Interviewer: Which surface of the target does this binder cover?

Designer: The target is a polymerase beta nucleotidyltransferase domain-containing protein from Candidatus Woesearchaeota. The binder, a helical miniprotein of 82 residues, lies across strands and neighbouring helices that form a hydrophobic patch with acidic edges. All structures and binding effects here are predictions from computer-modelled interfaces, not measurements.

Interviewer: The target sequence is: MILTKTQLKIMQLITSRITESFSIRQVERELGIDYSLVYRAIKPLIHKYKLLTATEHGRLVLNFREHHNILAYVEYLRRDEFLKKPRNTDLAMCLKAFVNKFKEESFVLVIFGSAVNKNNPRDIDILLIGDNTNKTESSELSLHNTSRDYMLDGKFHIVCISYESVYEMLGKREQRNVMNEVLNKHILIHGAELFYRLLDRGRK

The starting binder is: MTREELERELRELLLAAGFSRRAVRAAQRRYRRSGVPGDPALSRLLRRLRRSSRSGSRSRVRASLLIYAFLDGVRAALRRRR

Each step mutates the incumbent, the best binder so far. What comes of R48H, Y68V and R75L?

Designer: They are predicted to impair binding severely, so the starting design stays. Binder R48 and R75 form salt bridges with target E140 and E168 respectively, while Y68 rests against target S165, E168, M169 and Q175. The variant has no reliable placement on the target. Losing the charges or the ring could matter, but this step cannot separate them.

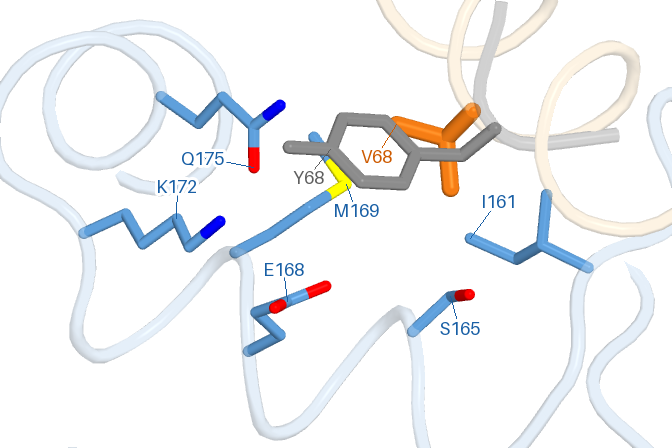
Y68V is shown with the old side chain gray, the new one orange, and target residues, including S165, E168 and M169, blue. Throughout, dashed lines are the polar contacts of just the one model drawn; the text goes by what most predictions agree on, which may be fewer bonds.

Interviewer: What about A26R, A41Y and S64Q?

Designer: This set is predicted to improve binding and gives the new incumbent. On binder helix 3, A41 only grazes target E137, whereas tyrosine lies against it and hydrogen-bonds to target E140. Binder Q64 touches target V178 as the serine does, position 26 makes no lasting contact either way, and binder L65 loses target L127. The tyrosine's reach is a plausible cause, though it is not isolated.

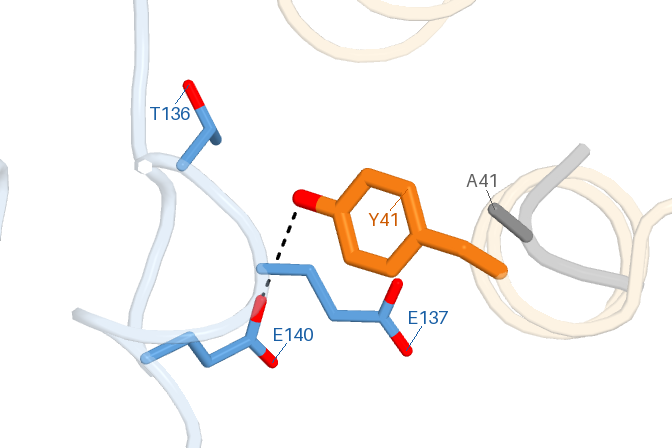
A41Y is shown beside target T136, E137 and E140.

Interviewer: And F70R alone?

Designer: Binding is predicted to be greatly impaired, and the mutation is dropped. F70, on binder helix 4, has no stable target contact, yet the variant cannot be placed with confidence. Contacts do not explain this; perhaps the phenylalanine supports the binder's own fold.

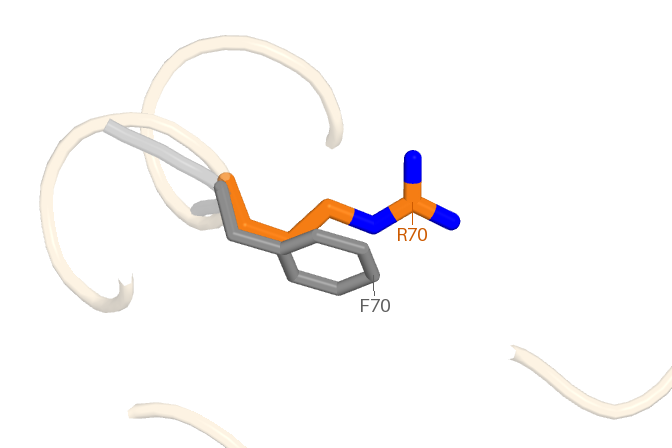
F70R is shown with no target residue close enough to draw.

Interviewer: How do Y41A and Y68F fare?

Designer: The pair is predicted to impair binding, so both tyrosines stay. Alanine gives up the contacts with target E137 and E140. Binder F68 keeps the tyrosine's packing against target S165, E168 and M169 and adds Q175, while binder L65 gains target V178. That suggests the cost lies at position 41, although the missing hydroxyl at 68 may contribute.

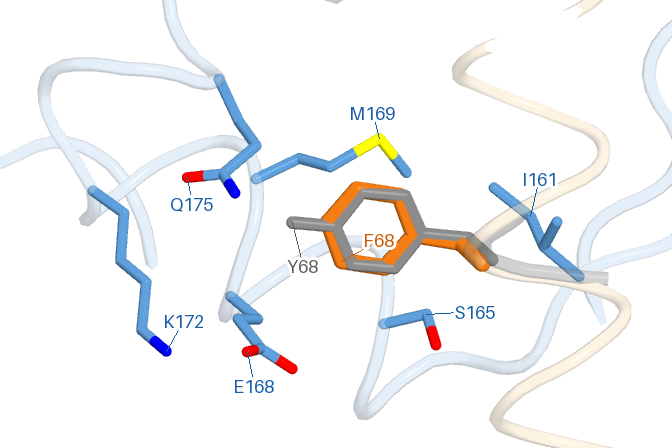
Y68F is shown near target S165, E168, M169 and Q175.

Interviewer: What happens with L65K and R75Q?

Designer: A large impairment of binding is predicted, and the incumbent stands. Binder L65 sits against target F112, V159 and M169, and R75 pairs with target E168. No dependable bound arrangement emerges for the variant. Burying lysine's charge in that oily patch is probably costly, and glutamine cannot form a salt bridge.

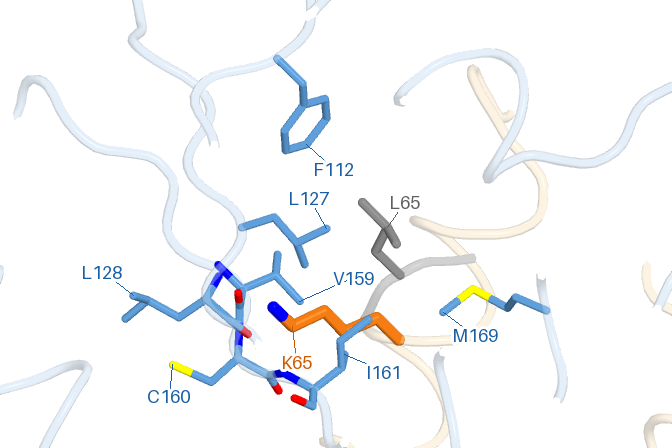
L65K is overlaid on the earlier design's pose, near target F112, L127, V159 and M169.

Interviewer: What does Y68N do by itself?

Designer: It is predicted to impair binding sharply and is discarded. The tyrosine covers target S165, E168 and M169; with asparagine, the binder's position becomes uncertain. A short polar side chain apparently cannot replace the ring's broad surface.

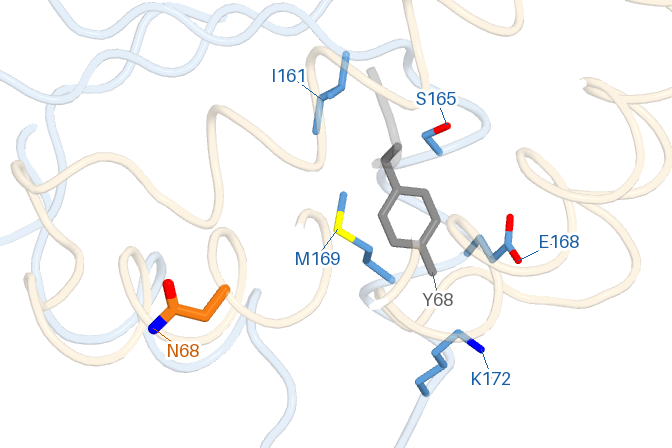
Y68N is overlaid on the earlier design's pose, near target S165, E168 and M169.

Interviewer: And R62K, L66A and Y68H together?

Designer: They are predicted to impair binding heavily, so none is kept. Binder R62 forms salt bridges with target D123 and D125 and leans on H157, binder L66 touches target V159, and Y68 covers its usual patch. The variant finds no convincing fit. Lysine keeps the charge but lacks arginine's forked tip, and the other two side chains shrink, so any of them could be responsible.

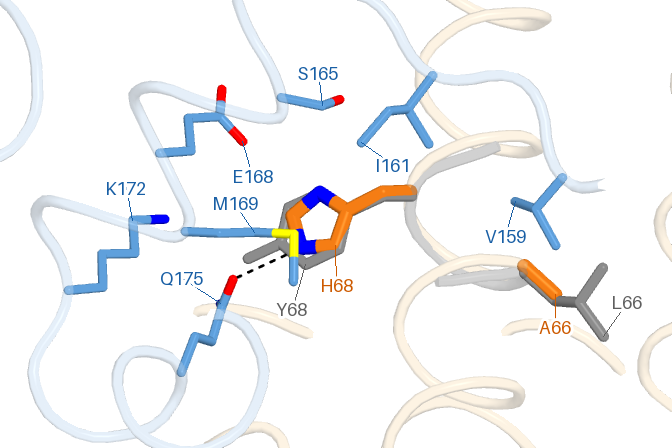
Y68H and L66A are shown near target V159, S165, E168 and M169.

Interviewer: What about R3L?

Designer: It is predicted to improve binding and joins the incumbent. Neither side chain at this helix 1 position holds a target contact, although binder L65 regains target L127. Any effect is presumably indirect, and the contacts do not reveal its route.

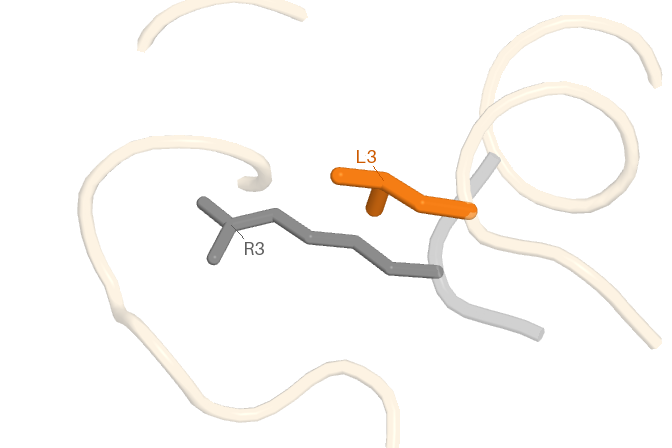
R3L is shown with no target residue within drawing range.

Interviewer: How do L65R, A76V and R80K turn out?

Designer: Predicted binding is badly impaired, leaving the incumbent unchanged. Binder L65 nestles among target F112, L127, V159 and M169, whereas A76 and R80 only brush the target around N134. The variant cannot be reliably positioned. A charge at 65 is again the likeliest cause, though again it comes with other mutations.

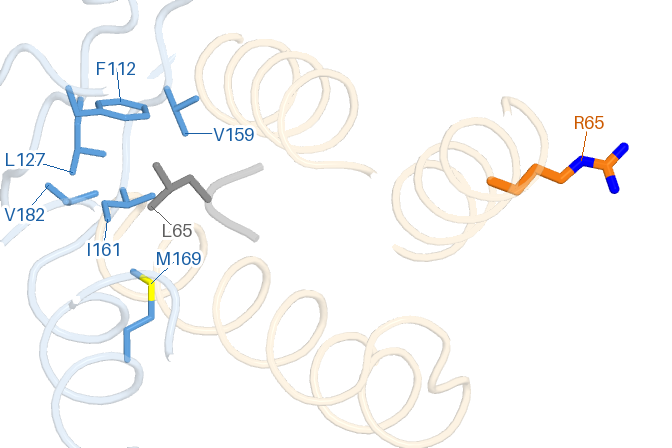
L65R is overlaid on the earlier design's pose, near target F112, L127, V159 and M169.

Interviewer: And R75L with A76Y?

Designer: These are predicted to impair binding strongly and are set aside. In the incumbent, R75 forms a salt bridge with target E164 and a hydrogen bond with S165, while A76 skims target T133 and N134. The variant yields no trustworthy complex. Leucine cannot make those polar interactions, and tyrosine may crowd the alanine's site.

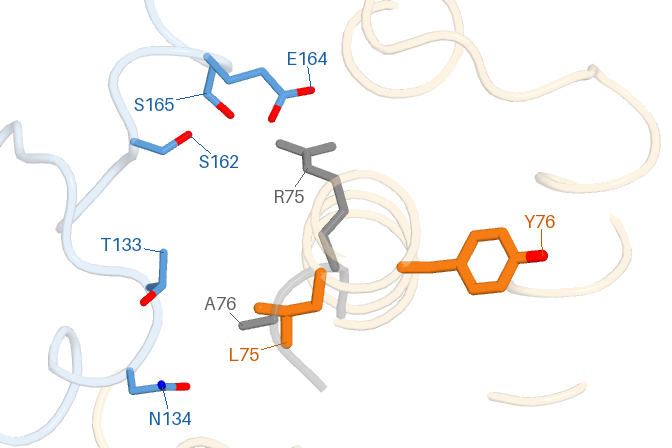
R75L and A76Y are overlaid on the earlier design's pose, near target T133, N134, E164 and S165.

Interviewer: What follows from R60M, V61W and Y68W?

Designer: The prediction is greatly impaired binding, so the incumbent holds. Methionine loses R60's salt bridge to target E181 and its hydrogen bond to the target R176 backbone, though it also removes a like-charge encounter with R176. Binder W61 keeps target V178 and E181 but trades F112 for R176 and N177. Binder W68 keeps target S165 and M169 and adds E168, but loses a hydrogen bond to K172.

Meanwhile, binder L65 exchanges target L127 and M169 for V178, and Q64 gains hydrogen bonds to the target backbone. The bulky rings may shift helix 4 away from the hydrophobic patch.

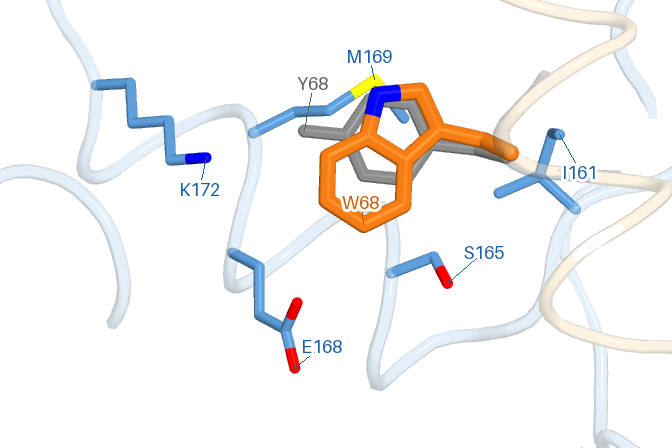
Y68W is shown near target S165, E168, M169 and K172.

Interviewer: What about Y41W and A69F?

Designer: Together they are predicted to impair binding severely, and neither carries forward. Binder Y41 lies against target T136 and E137 and hydrogen-bonds to E140, while A69 just reaches target V159, C160 and I161. How the variant would sit is unresolved. Tryptophan lacks the hydroxyl, and phenylalanine may not fit so close to the strand.

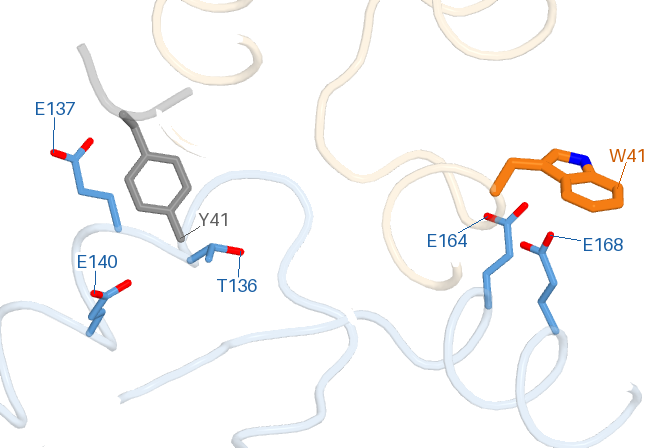
Y41W is overlaid on the earlier design's pose, near target T136, E137 and E140.

Interviewer: And R60N, L66N and Y68S?

Designer: Binding is predicted to be much impaired, so the incumbent remains. Its R60 pairs with target E181, its L66 touches target V159, and its Y68 meets target S165, M169 and K172. The variant settles into no clear orientation, plausibly because small polar residues supply neither the charge nor the packing.

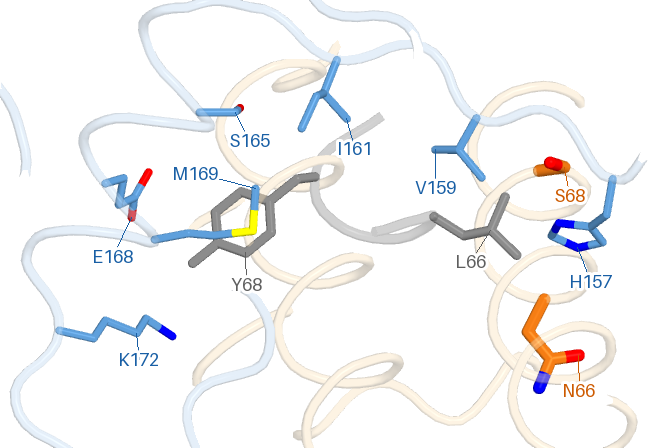
Y68S and L66N are overlaid on the earlier design's pose, near target V159, S165, M169 and K172.

Interviewer: What do L14M and L71Q do?

Designer: They are predicted to improve binding, and both enter the incumbent. Neither position, on helices 1 and 4 respectively, steadily touches the target before or after. Binder L65 gains target V178, while binder R44 and R60 lose salt bridges to target E140 and E181. The binder may sit a little differently, but these mixed changes give no clear explanation.

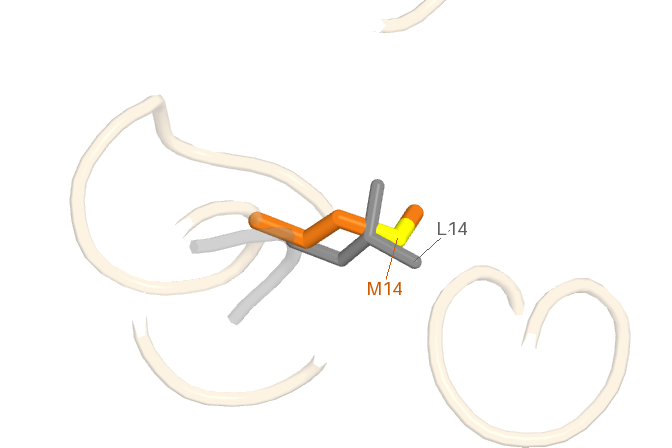
L14M is shown with no target residue near enough to include.

Interviewer: How about E12R and L42A?

Designer: The pair is predicted to impair binding and is not kept. Neither position has a persistent target contact in either design, but binder L65 loses target V178. The charge reversal or the lost leucine might disturb the binder's own structure.

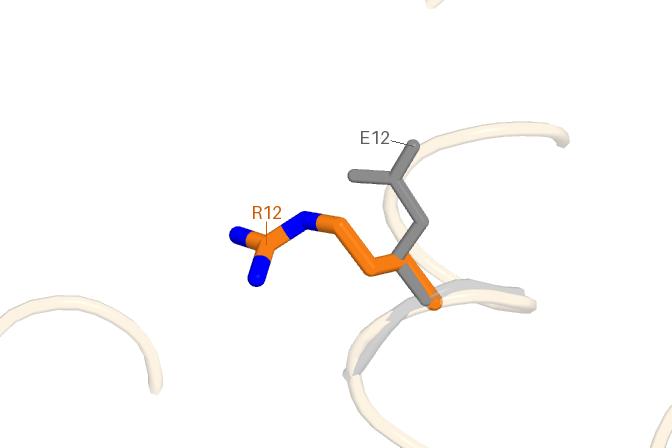
E12R is shown with no target residue close enough to appear.

Interviewer: Which design is best overall?

Designer: The one carrying R3L, L14M, A26R, A41Y, S64Q and L71Q. It is predicted to bind far better than the start, with a confidently modelled interface.

Its sequence is: MTLEELERELRELMLAAGFSRRAVRRAQRRYRRSGVPGDPYLSRLLRRLRRSSRSGSRSRVRAQLLIYAFQDGVRAALRRRR

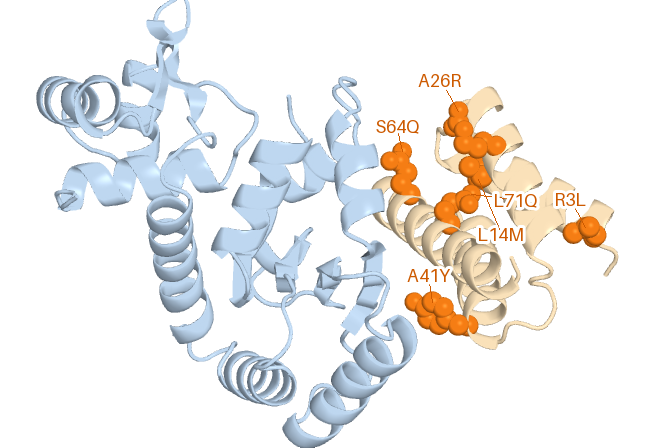
The whole final complex is shown with the target pale blue, the binder pale orange, and side chains that differ from the start as orange spheres.

Interviewer: What does this target want from a binder?

Designer: The predictions favor a hydrophobic face on binder helix 4. L65 lies at its centre, against target F112, L127, V159, M169 and V178, with binder V61 and L66 alongside. Binder Y68 covers target S165 and M169, and on helix 3, Y41 reaches target E137.

Around that face, they favor arginines opposite the target's acids: binder R44 with E137, R48 with E140, R58 with D123, R62 with D123 and D125, and R75 with E164 and E168. Binder D72 adds hydrogen bonds to target S162 and S165.

Single mutations argue against asparagine at binder position 68 and arginine at 70. Combined mutations suggest, less firmly, avoiding a positive charge at 65, extra bulk at 61, 69 or 76, smaller residues at 66, and the loss of Y41 or R75.